# Substitutions in an antibody Fv against galectin-3-binding protein

The target is the SRCR domain of rat galectin-3-binding protein: MRLVNGASASEGRVEIFYRGRWGTVCDNLWNLLDAHVVCRALGYENATQALSRAAFGPGKGPIMLDEVECTGNESSLANCSSLGWMVSHCGHEKDAGVVCS

The starting Fv, with its heavy (H:) and light (L:) chains each numbered sequentially, is: VH: DVQLQESGPSLVKPSQTLSLTCSVTGDSIKYFQVSWIRKFPGNRLEYMGYVTFNGYSYYNPSLKSRISITRDTSKNQYYLDLNSVTTEDTATYYCANDEFEYWGQGTLVTVSA VL: DIVLTQSPATLSVTPGNSVSLSCRASQSISKNLHWYQQKSHESPRLLIKAASTLLSGIPSRFSGSGSGTDFTLSINSVETEDFGMYFCQQDLVDPLTFGGGTKLEIK

A model of the two together, with the target as the first chain:
Amino acid sequence: MRLVNGASASEGRVEIFYRGRWGTVCDNLWNLLDAHVVCRALGYENATQALSRAAFGPGKGPIMLDEVECTGNESSLANCSSLGWMVSHCGHEKDAGVVCS
Amino acid sequence: DVQLQESGPSLVKPSQTLSLTCSVTGDSIKYFQVSWIRKFPGNRLEYMGYVTFNGYSYYNPSLKSRISITRDTSKNQYYLDLNSVTTEDTATYYCANDEFEYWGQGTLVTVSA
Amino acid sequence: DIVLTQSPATLSVTPGNSVSLSCRASQSISKNLHWYQQKSHESPRLLIKAASTLLSGIPSRFSGSGSGTDFTLSINSVETEDFGMYFCQQDLVDPLTFGGGTKLEIK
Repeated sequence: MRLVNGASASEGRVEIFYRGRWGTVCDNLWNLLDAHVVCRALGYENATQALSRAAFGPGKGPIMLDEVECTGNESSLANCSSLGWMVSHCGHEKDAGVVCS
Repeated sequence: DVQLQESGPSLVKPSQTLSLTCSVTGDSIKYFQVSWIRKFPGNRLEYMGYVTFNGYSYYNPSLKSRISITRDTSKNQYYLDLNSVTTEDTATYYCANDEFEYWGQGTLVTVSA
Repeated sequence: DIVLTQSPATLSVTPGNSVSLSCRASQSISKNLHWYQQKSHESPRLLIKAASTLLSGIPSRFSGSGSGTDFTLSINSVETEDFGMYFCQQDLVDPLTFGGGTKLEIK
């Protein structure tokens, strides 16, 4: 998992490596609890923002996760509720992002 | 809290460019992203497009050749330019955030000779 | 473009009665459907996100249901301040689109 196209390493579009490919996360239901899981998994304390609508620009590749609904305590996005891997109707104009602290 | 307010001319002549400004004030607006929506007579709403906090612009394909949405971060202002207007562009124009939780009051723009 | 069809176009109701407003999508949009209220001379007000999530500060008499193509906004015991226009909106696929609206008016 990585953050791409931010002004620093602590912010950017969320990208996930799955089955040999990098892909993005759709912003449907995207919220601060989901962002906390991302930021903590990357070694930051918490998120300060959950950003939608390709705020950090559109990515490429598959939409890896959609309708992610974390409790905020999961060790990674893979452990959160979602539609399942690579199940989405989203385009990259809906790529989710985070700002970590 | 966040407040948005549209400003610009209320009357524009056909073939001219309609130019509107959305002014954003409030707390924590560094990552604020603005959409433009218009409401035609007869209550039809149309999403026009948006600009991200980093200046990426996304447009409704129906307007793509005529629309420009930009921003000035130093002023917290977001701009809509719609070229080559016709009477069919008469509408109330709104700016809103990308999740549509905060809306400006709207400004009526009439396109008339 | 995804077309959202709202029905009825106008709904007349006596305050205190309950109503349901319909929104139908031209293709499945999962839960990516949002409801707005717009009173005369006001801006749209977001009521419900993601088909059924009531926003903070919105009265509990409002509720939303549905998934896929068929969605309903329900108002239990309509109050006089509830009269106005109601719009649904989808954000699954760009461009974002709105329904044609339902006018809720006093009977």

All structures and binding changes here are computational predictions, not laboratory measurements.

## Mutant 1: H:F53Y + H:N54L

Q: Is the H:F53Y + H:N54L mutant predicted to bind the target more tightly than the starting design?

A: No, predicted binding is essentially unchanged. In CDR-H2, H:Phe53 lies against target Leu51, Ala55 and Phe56, and the more polar tyrosine keeps only Phe56. Next door, H:Asn54 merely grazes the target, whereas leucine settles against target Ala55 and Phe56. H:Tyr58 also comes to rest on target Glu93. Nonpolar contact lost at one position may be made up at the other, but the pair cannot establish that. The starting design remains the incumbent, the best so far.

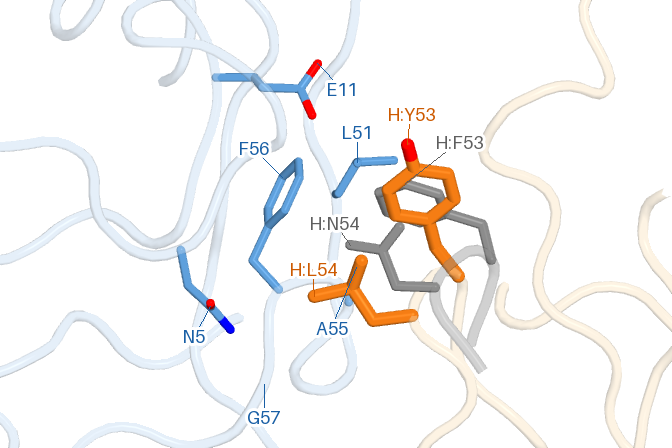
H:F53Y + H:N54L near target Leu51, Ala55 and Phe56, with old side chains gray, new ones orange and target residues blue. Here and below, any dashes link polar atoms that lie close in one sampled model; the description keeps to bonds found in a majority of the models.

## Mutant 2: H:N54K

Q: Would you expect H:N54K to loosen the binder's hold on the target?

A: No, it is predicted to tighten it. Asparagine only brushes target Asn5, Ala55 and Phe56. Lysine hydrogen-bonds to the backbone of Asn5 and leans on Phe56. Its length probably lets it do both, with the methylene groups meeting the aromatic ring and the amine reaching a backbone oxygen. This mutant becomes the incumbent.

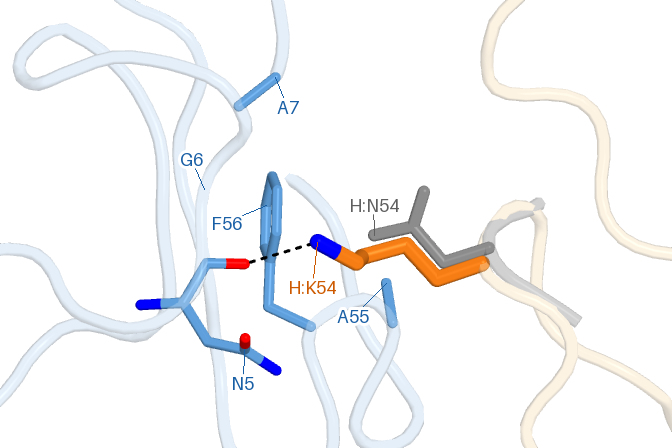
H:N54K beside target Asn5, Ala55 and Phe56.

## Mutant 3: H:Y58M

Q: Any predicted binding penalty from H:Y58M?

A: None, and no bonus either. H:Tyr58 in CDR-H2 rests against target Glu93, and methionine does the same, which suggests that this contact needs neither a ring nor a hydroxyl. Elsewhere, L:Leu96 slips off target Arg53 at no evident cost. The incumbent stays.

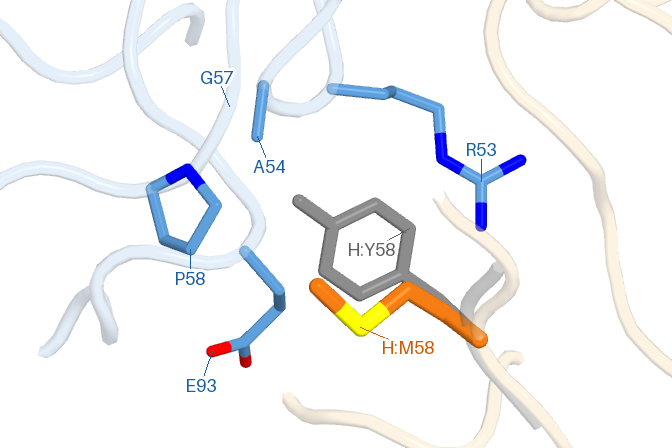
H:Y58M with target Arg53, Pro58 and Glu93.

## Mutant 4: H:Y31F + H:Y58H

Q: Does the H:Y31F + H:Y58H mutant bind more tightly than the incumbent in the model?

A: No; predicted binding is weaker. H:Tyr31 in CDR-H1 sets its ring against target Gln49, Leu51 and Val99 and hydrogen-bonds to target Glu11. Phenylalanine keeps the first three contacts but, lacking the hydroxyl, loses Glu11. Histidine at H:58 hardly reaches target Glu93, and L:Leu96 again leaves target Arg53. The missing hydrogen bond is a plausible cause, although the histidine may contribute. Neither substitution is kept.

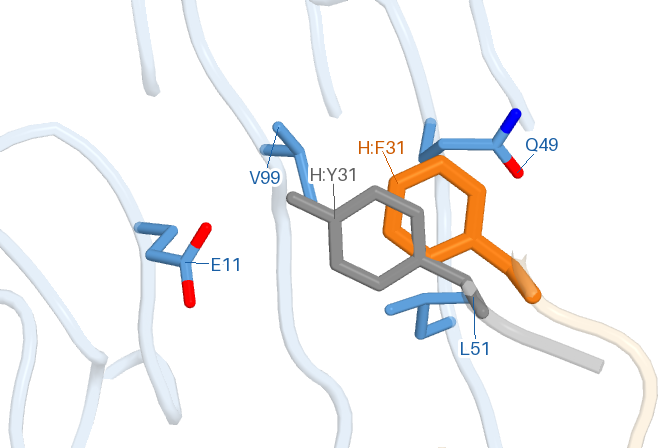
H:Y31F among target Glu11, Gln49, Leu51 and Val99.

## Mutant 5: H:Y31D + H:D98T

Q: Would you expect H:Y31D + H:D98T to loosen the binder's grip?

A: Yes, it is predicted to loosen it greatly. The mutant cannot be placed reliably on the target, so only the old contacts offer clues. Aspartate at H:31 removes the ring that covers target Leu51 and Val99 and would bring a negative charge near target Glu11. H:Asp98 in CDR-H3 only skims target Ser52 and Arg53, though threonine does remove a charge that could complement the arginine. The tyrosine looks like the larger loss, but this mutant does not separate the two. The incumbent stands.

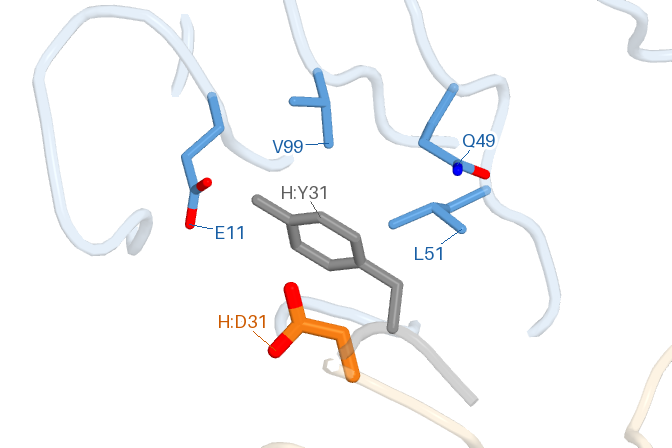
H:Y31D laid onto the incumbent's pose, with target Glu11, Gln49, Leu51 and Val99.

## Mutant 6: L:S30G

Q: Does L:S30G carry a predicted binding penalty?

A: It carries neither penalty nor bonus. L:Ser30 in CDR-L1 hydrogen-bonds to target Glu67, which glycine, with no side chain, scarcely contacts. Meanwhile target Arg53 gains hydrogen bonds from H:Ser35 and the backbone of H:Asp98, and loses its contact with L:Leu96. The serine's bond may be worth little, or these shifts may offset its loss. The incumbent keeps its serine.

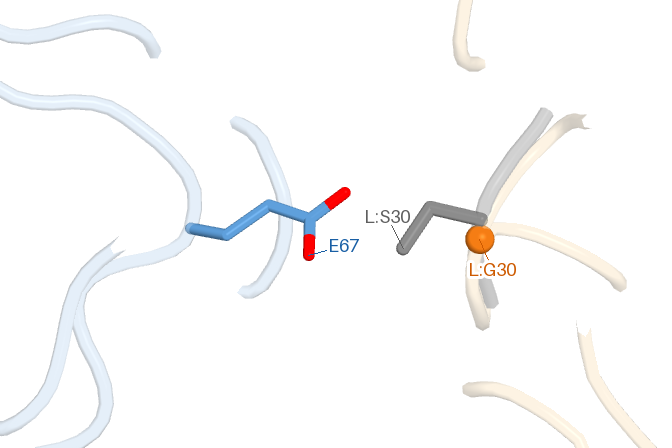
L:S30G opposite target Glu67.

## Mutant 7: H:Y56F

Q: Is the H:Y56F mutant predicted to bind more tightly than the incumbent?

A: No, it is predicted to bind about as well. H:Tyr56 in CDR-H2 hydrogen-bonds to target Asn5 and lies along target Gly57 and Pro58. Phenylalanine retains only Pro58, while H:Tyr31 picks up a contact with target Phe56. This hydroxyl appears dispensable, perhaps because water can satisfy a loop asparagine about as well. The substitution is not carried forward.

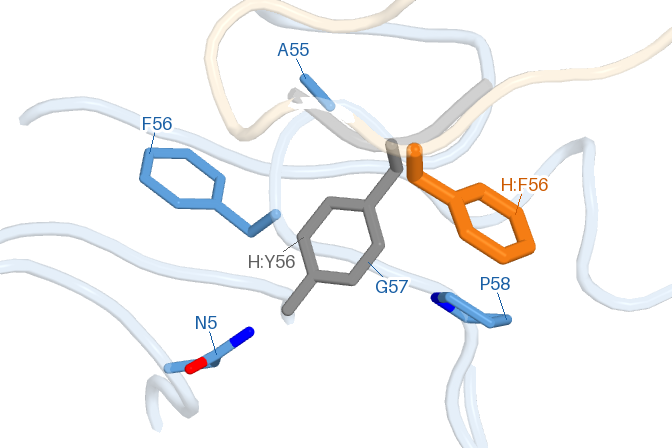
H:Y56F near target Asn5, Gly57 and Pro58.

## Mutant 8: H:F53Y + H:D98E

Q: Would you expect H:F53Y + H:D98E to weaken the binder's hold?

A: Yes, the modelled hold weakens. Tyrosine at H:53 again keeps target Phe56 while giving up Leu51 and Ala55. Glutamate at H:98 reaches farther than aspartate, pressing against target Ser52 and hydrogen-bonding to its backbone. L:Asn32 loses touch with target Asn28. The new hydrogen bond apparently does not outweigh the losses, though neither substitution can be blamed alone. Both are dropped.

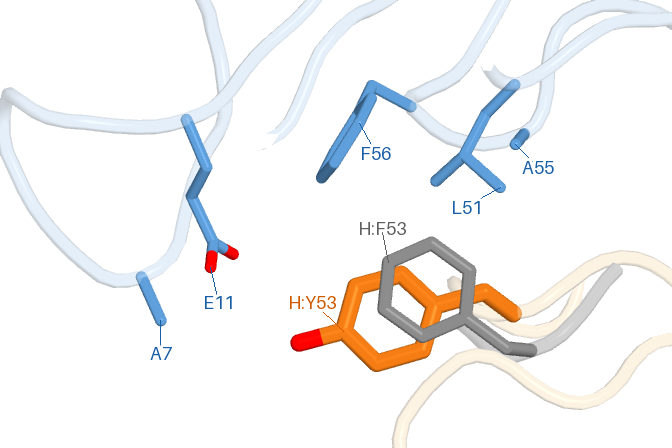
H:F53Y with target Leu51, Ala55 and Phe56.

## Mutant 9: L:L92A

Q: Any predicted cost to binding from L:L92A?

A: None; the prediction is a gain. Leucine and alanine at this CDR-L3 position both make only glancing contact with target Asn28 and Lys94, and the one change elsewhere is that L:Leu96 leaves target Arg53. The contacts do not explain the improvement. This mutant, which also carries H:N54K, becomes the incumbent.

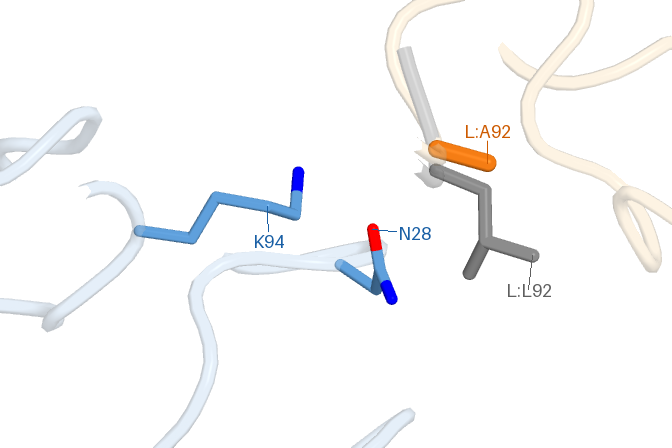
L:L92A near target Asn28 and Lys94.

## Mutant 10: H:K54N

Q: Is the H:K54N mutant, which restores the original residue, predicted to bind more tightly than the incumbent?

A: No; it is predicted to bind less tightly. Asparagine finds a hydrogen bond to the backbone of target Ala55, but gives up the lysine's bond to the Asn5 backbone and its contact with Phe56. This agrees with mutant 2 and supports the idea that reach matters here. The incumbent retains H:Lys54.

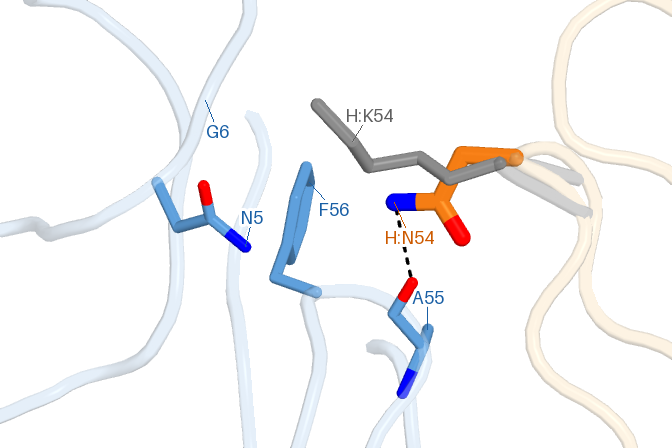
H:K54N beside target Asn5, Ala55 and Phe56.

## Mutant 11: H:K54N + H:Y58R

Q: Would you expect H:K54N + H:Y58R to loosen the binder's hold?

A: No, the predicted hold is about the same. Asparagine again forfeits the lysine's contacts, only grazing target Ala55 and Phe56, and H:Tyr56 loses target Asn5 and Gly57. Arginine at H:58 lies against target Glu93 as tyrosine does. Since H:K54N alone is predicted to weaken binding, the arginine seems to compensate. Attraction to the glutamate is a possible reason, but no salt bridge appears. The incumbent is unchanged.

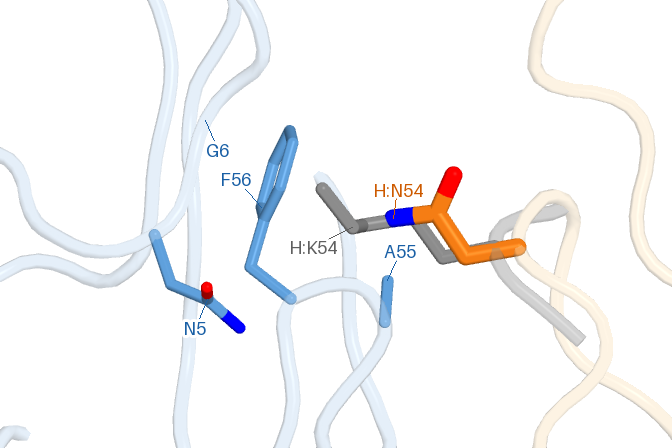
H:K54N with target Asn5, Ala55 and Phe56.

## Mutant 12: L:D94S + L:L96D

Q: Is any binding penalty predicted for L:D94S + L:L96D?

A: None; it is a predicted bonus. In CDR-L3, L:Asp94 holds a negative charge close to target Glu93. Serine removes that repulsion, stays in contact and hydrogen-bonds to the glutamate. L:Leu96 is only at the fringe of target Arg53, whereas aspartate forms a salt bridge with it. Two hydrogen bonds seen in the starting design also return, from H:Gln33 to the backbone of target Ser52 and from H:Tyr50 to that of Glu93. Better charge matching is the likely explanation, though the credit cannot be divided between the substitutions. Both enter the new incumbent.

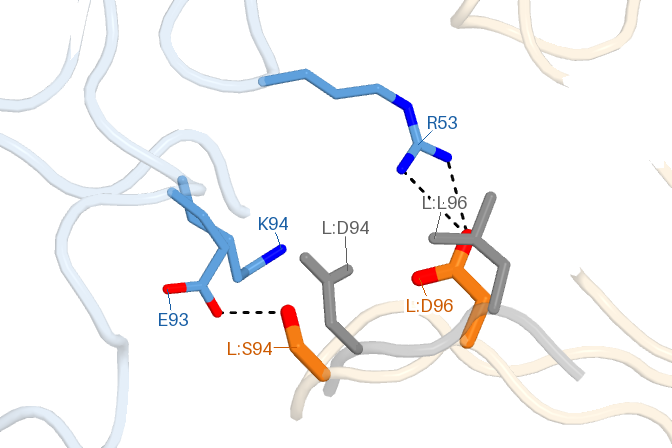
L:D94S + L:L96D facing target Arg53, Glu93 and Lys94.

## Mutant 13: L:S30N

Q: Does the L:S30N mutant bind more tightly than the incumbent in the model?

A: No, modelled binding is much the same. Asparagine preserves the serine's hydrogen bond to target Glu67 and sits more snugly against that residue. With glycine also tolerated in mutant 6, this position seems to have little influence. The incumbent stays.

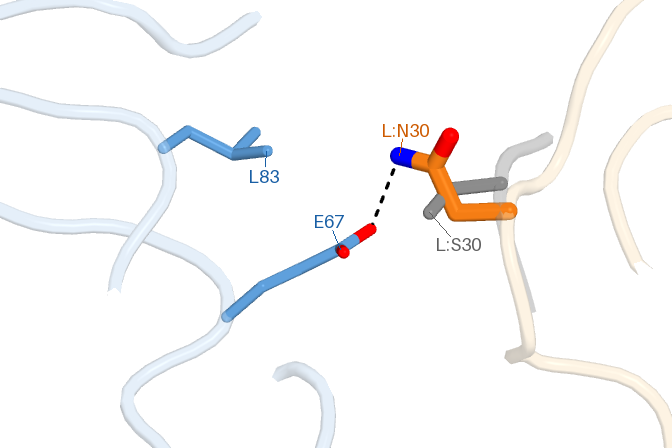
L:S30N next to target Glu67.

## Mutant 14: H:F53Y

Q: Would you expect H:F53Y on its own to loosen the binder's hold?

A: Yes, it is predicted to loosen. In this incumbent H:Phe53 contacts target Ala55 and Phe56, and tyrosine keeps only Phe56. H:Tyr56 also loses its hydrogen bond to target Asn5. A new contact between H:Thr52 and target Ala54, and a backbone-to-backbone hydrogen bond between H:Lys54 and target Ala55, do not make up the difference. The added hydroxyl probably fits this nonpolar patch poorly. That would agree with mutant 8, and suggests that leucine at H:54 masks the cost in mutant 1. The incumbent keeps H:Phe53.

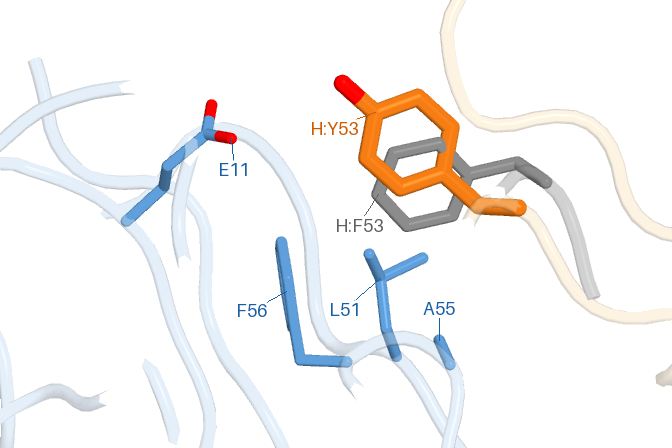
H:F53Y near target Leu51, Ala55 and Phe56.

## Mutant 15: L:N32T

Q: Any predicted binding penalty from L:N32T?

A: None, and no benefit either. L:Asn32 in CDR-L1 touches target Asn28 and hydrogen-bonds to target Glu67. The shorter threonine keeps Asn28 but loses the bond. As with L:Ser30, an individual hydrogen bond to Glu67 appears expendable. The substitution is not adopted.

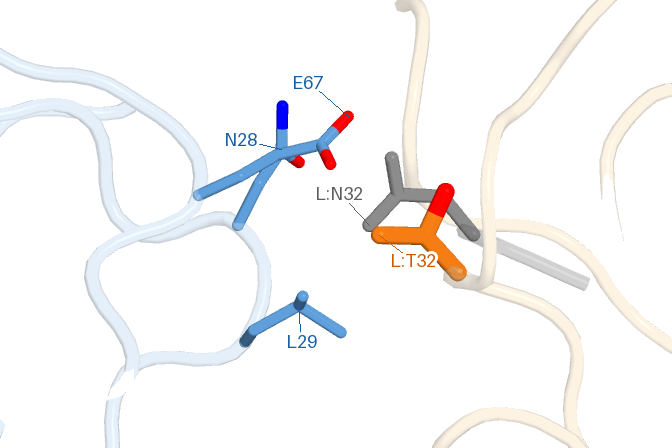
L:N32T with target Asn28 and Glu67.

## Mutant 16: H:Y58E

Q: Is the H:Y58E mutant predicted to bind more tightly than the incumbent?

A: No, predicted binding is essentially unchanged. Glutamate lies against target Glu93 just as tyrosine does. Two neighbouring acids might be expected to repel, and the contacts do not show why no cost appears. The result cautions against reading the arginine of mutant 11 as a simple charge effect. The incumbent stands.

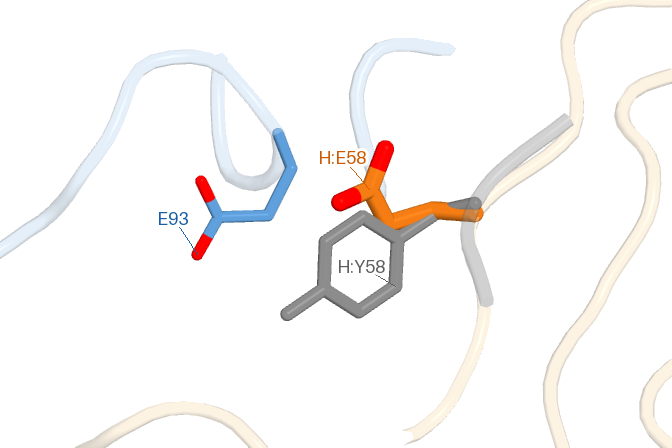
H:Y58E beside target Glu93.

## The final design and what the target wants

The best design overall is mutant 12, which carries H:N54K + L:L92A + L:D94S + L:L96D. It has a confidently modelled interface and is predicted to bind far better than the starting design.

Its sequence is: VH: DVQLQESGPSLVKPSQTLSLTCSVTGDSIKYFQVSWIRKFPGNRLEYMGYVTFKGYSYYNPSLKSRISITRDTSKNQYYLDLNSVTTEDTATYYCANDEFEYWGQGTLVTVSA VL: DIVLTQSPATLSVTPGNSVSLSCRASQSISKNLHWYQQKSHESPRLLIKAASTLLSGIPSRFSGSGSGTDFTLSINSVETEDFGMYFCQQDAVSPDTFGGGTKLEIK

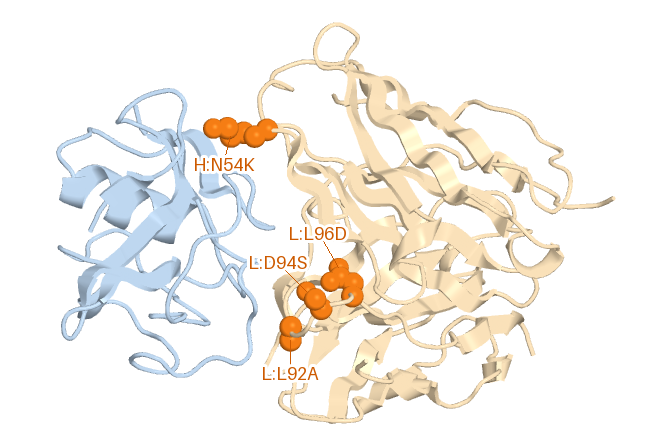
The final complex, with the target pale blue, the binder pale orange and the side chains that differ from the start as orange spheres.

On the heavy chain, the predictions favor tyrosine at H:31, covering target Gln49, Leu51 and Val99 while bonding to Glu11. They favor a nonpolar phenylalanine at H:53 against target Ala55 and Phe56, and a long hydrogen-bond donor, lysine, at H:54 to reach the target's Asn5 backbone. H:Gln33, H:Tyr47 and H:Tyr50 add hydrogen bonds around target Ser52, Arg53 and Glu93, and H:Thr52 meets Ala55, but none of these four is varied.

On the light chain, the predictions favor a neutral hydroxyl at L:94 facing target Glu93, together with an acid at L:96 facing target Arg53. Alanine is preferred to leucine at L:92, for reasons the contacts leave open. L:Lys31 forms a salt bridge with target Glu69, though its value is untested.

Positions L:30, L:32, H:56 and H:58 tolerate every single substitution tried, so an added or lost contact there is a poor guide to predicted binding. The predictions argue against tyrosine at H:53, asparagine alone in place of H:Lys54, and the original aspartate and leucine pair at L:94 and L:96. They also counsel against replacing H:Tyr31 or H:Asp98, although that evidence comes only from double mutants.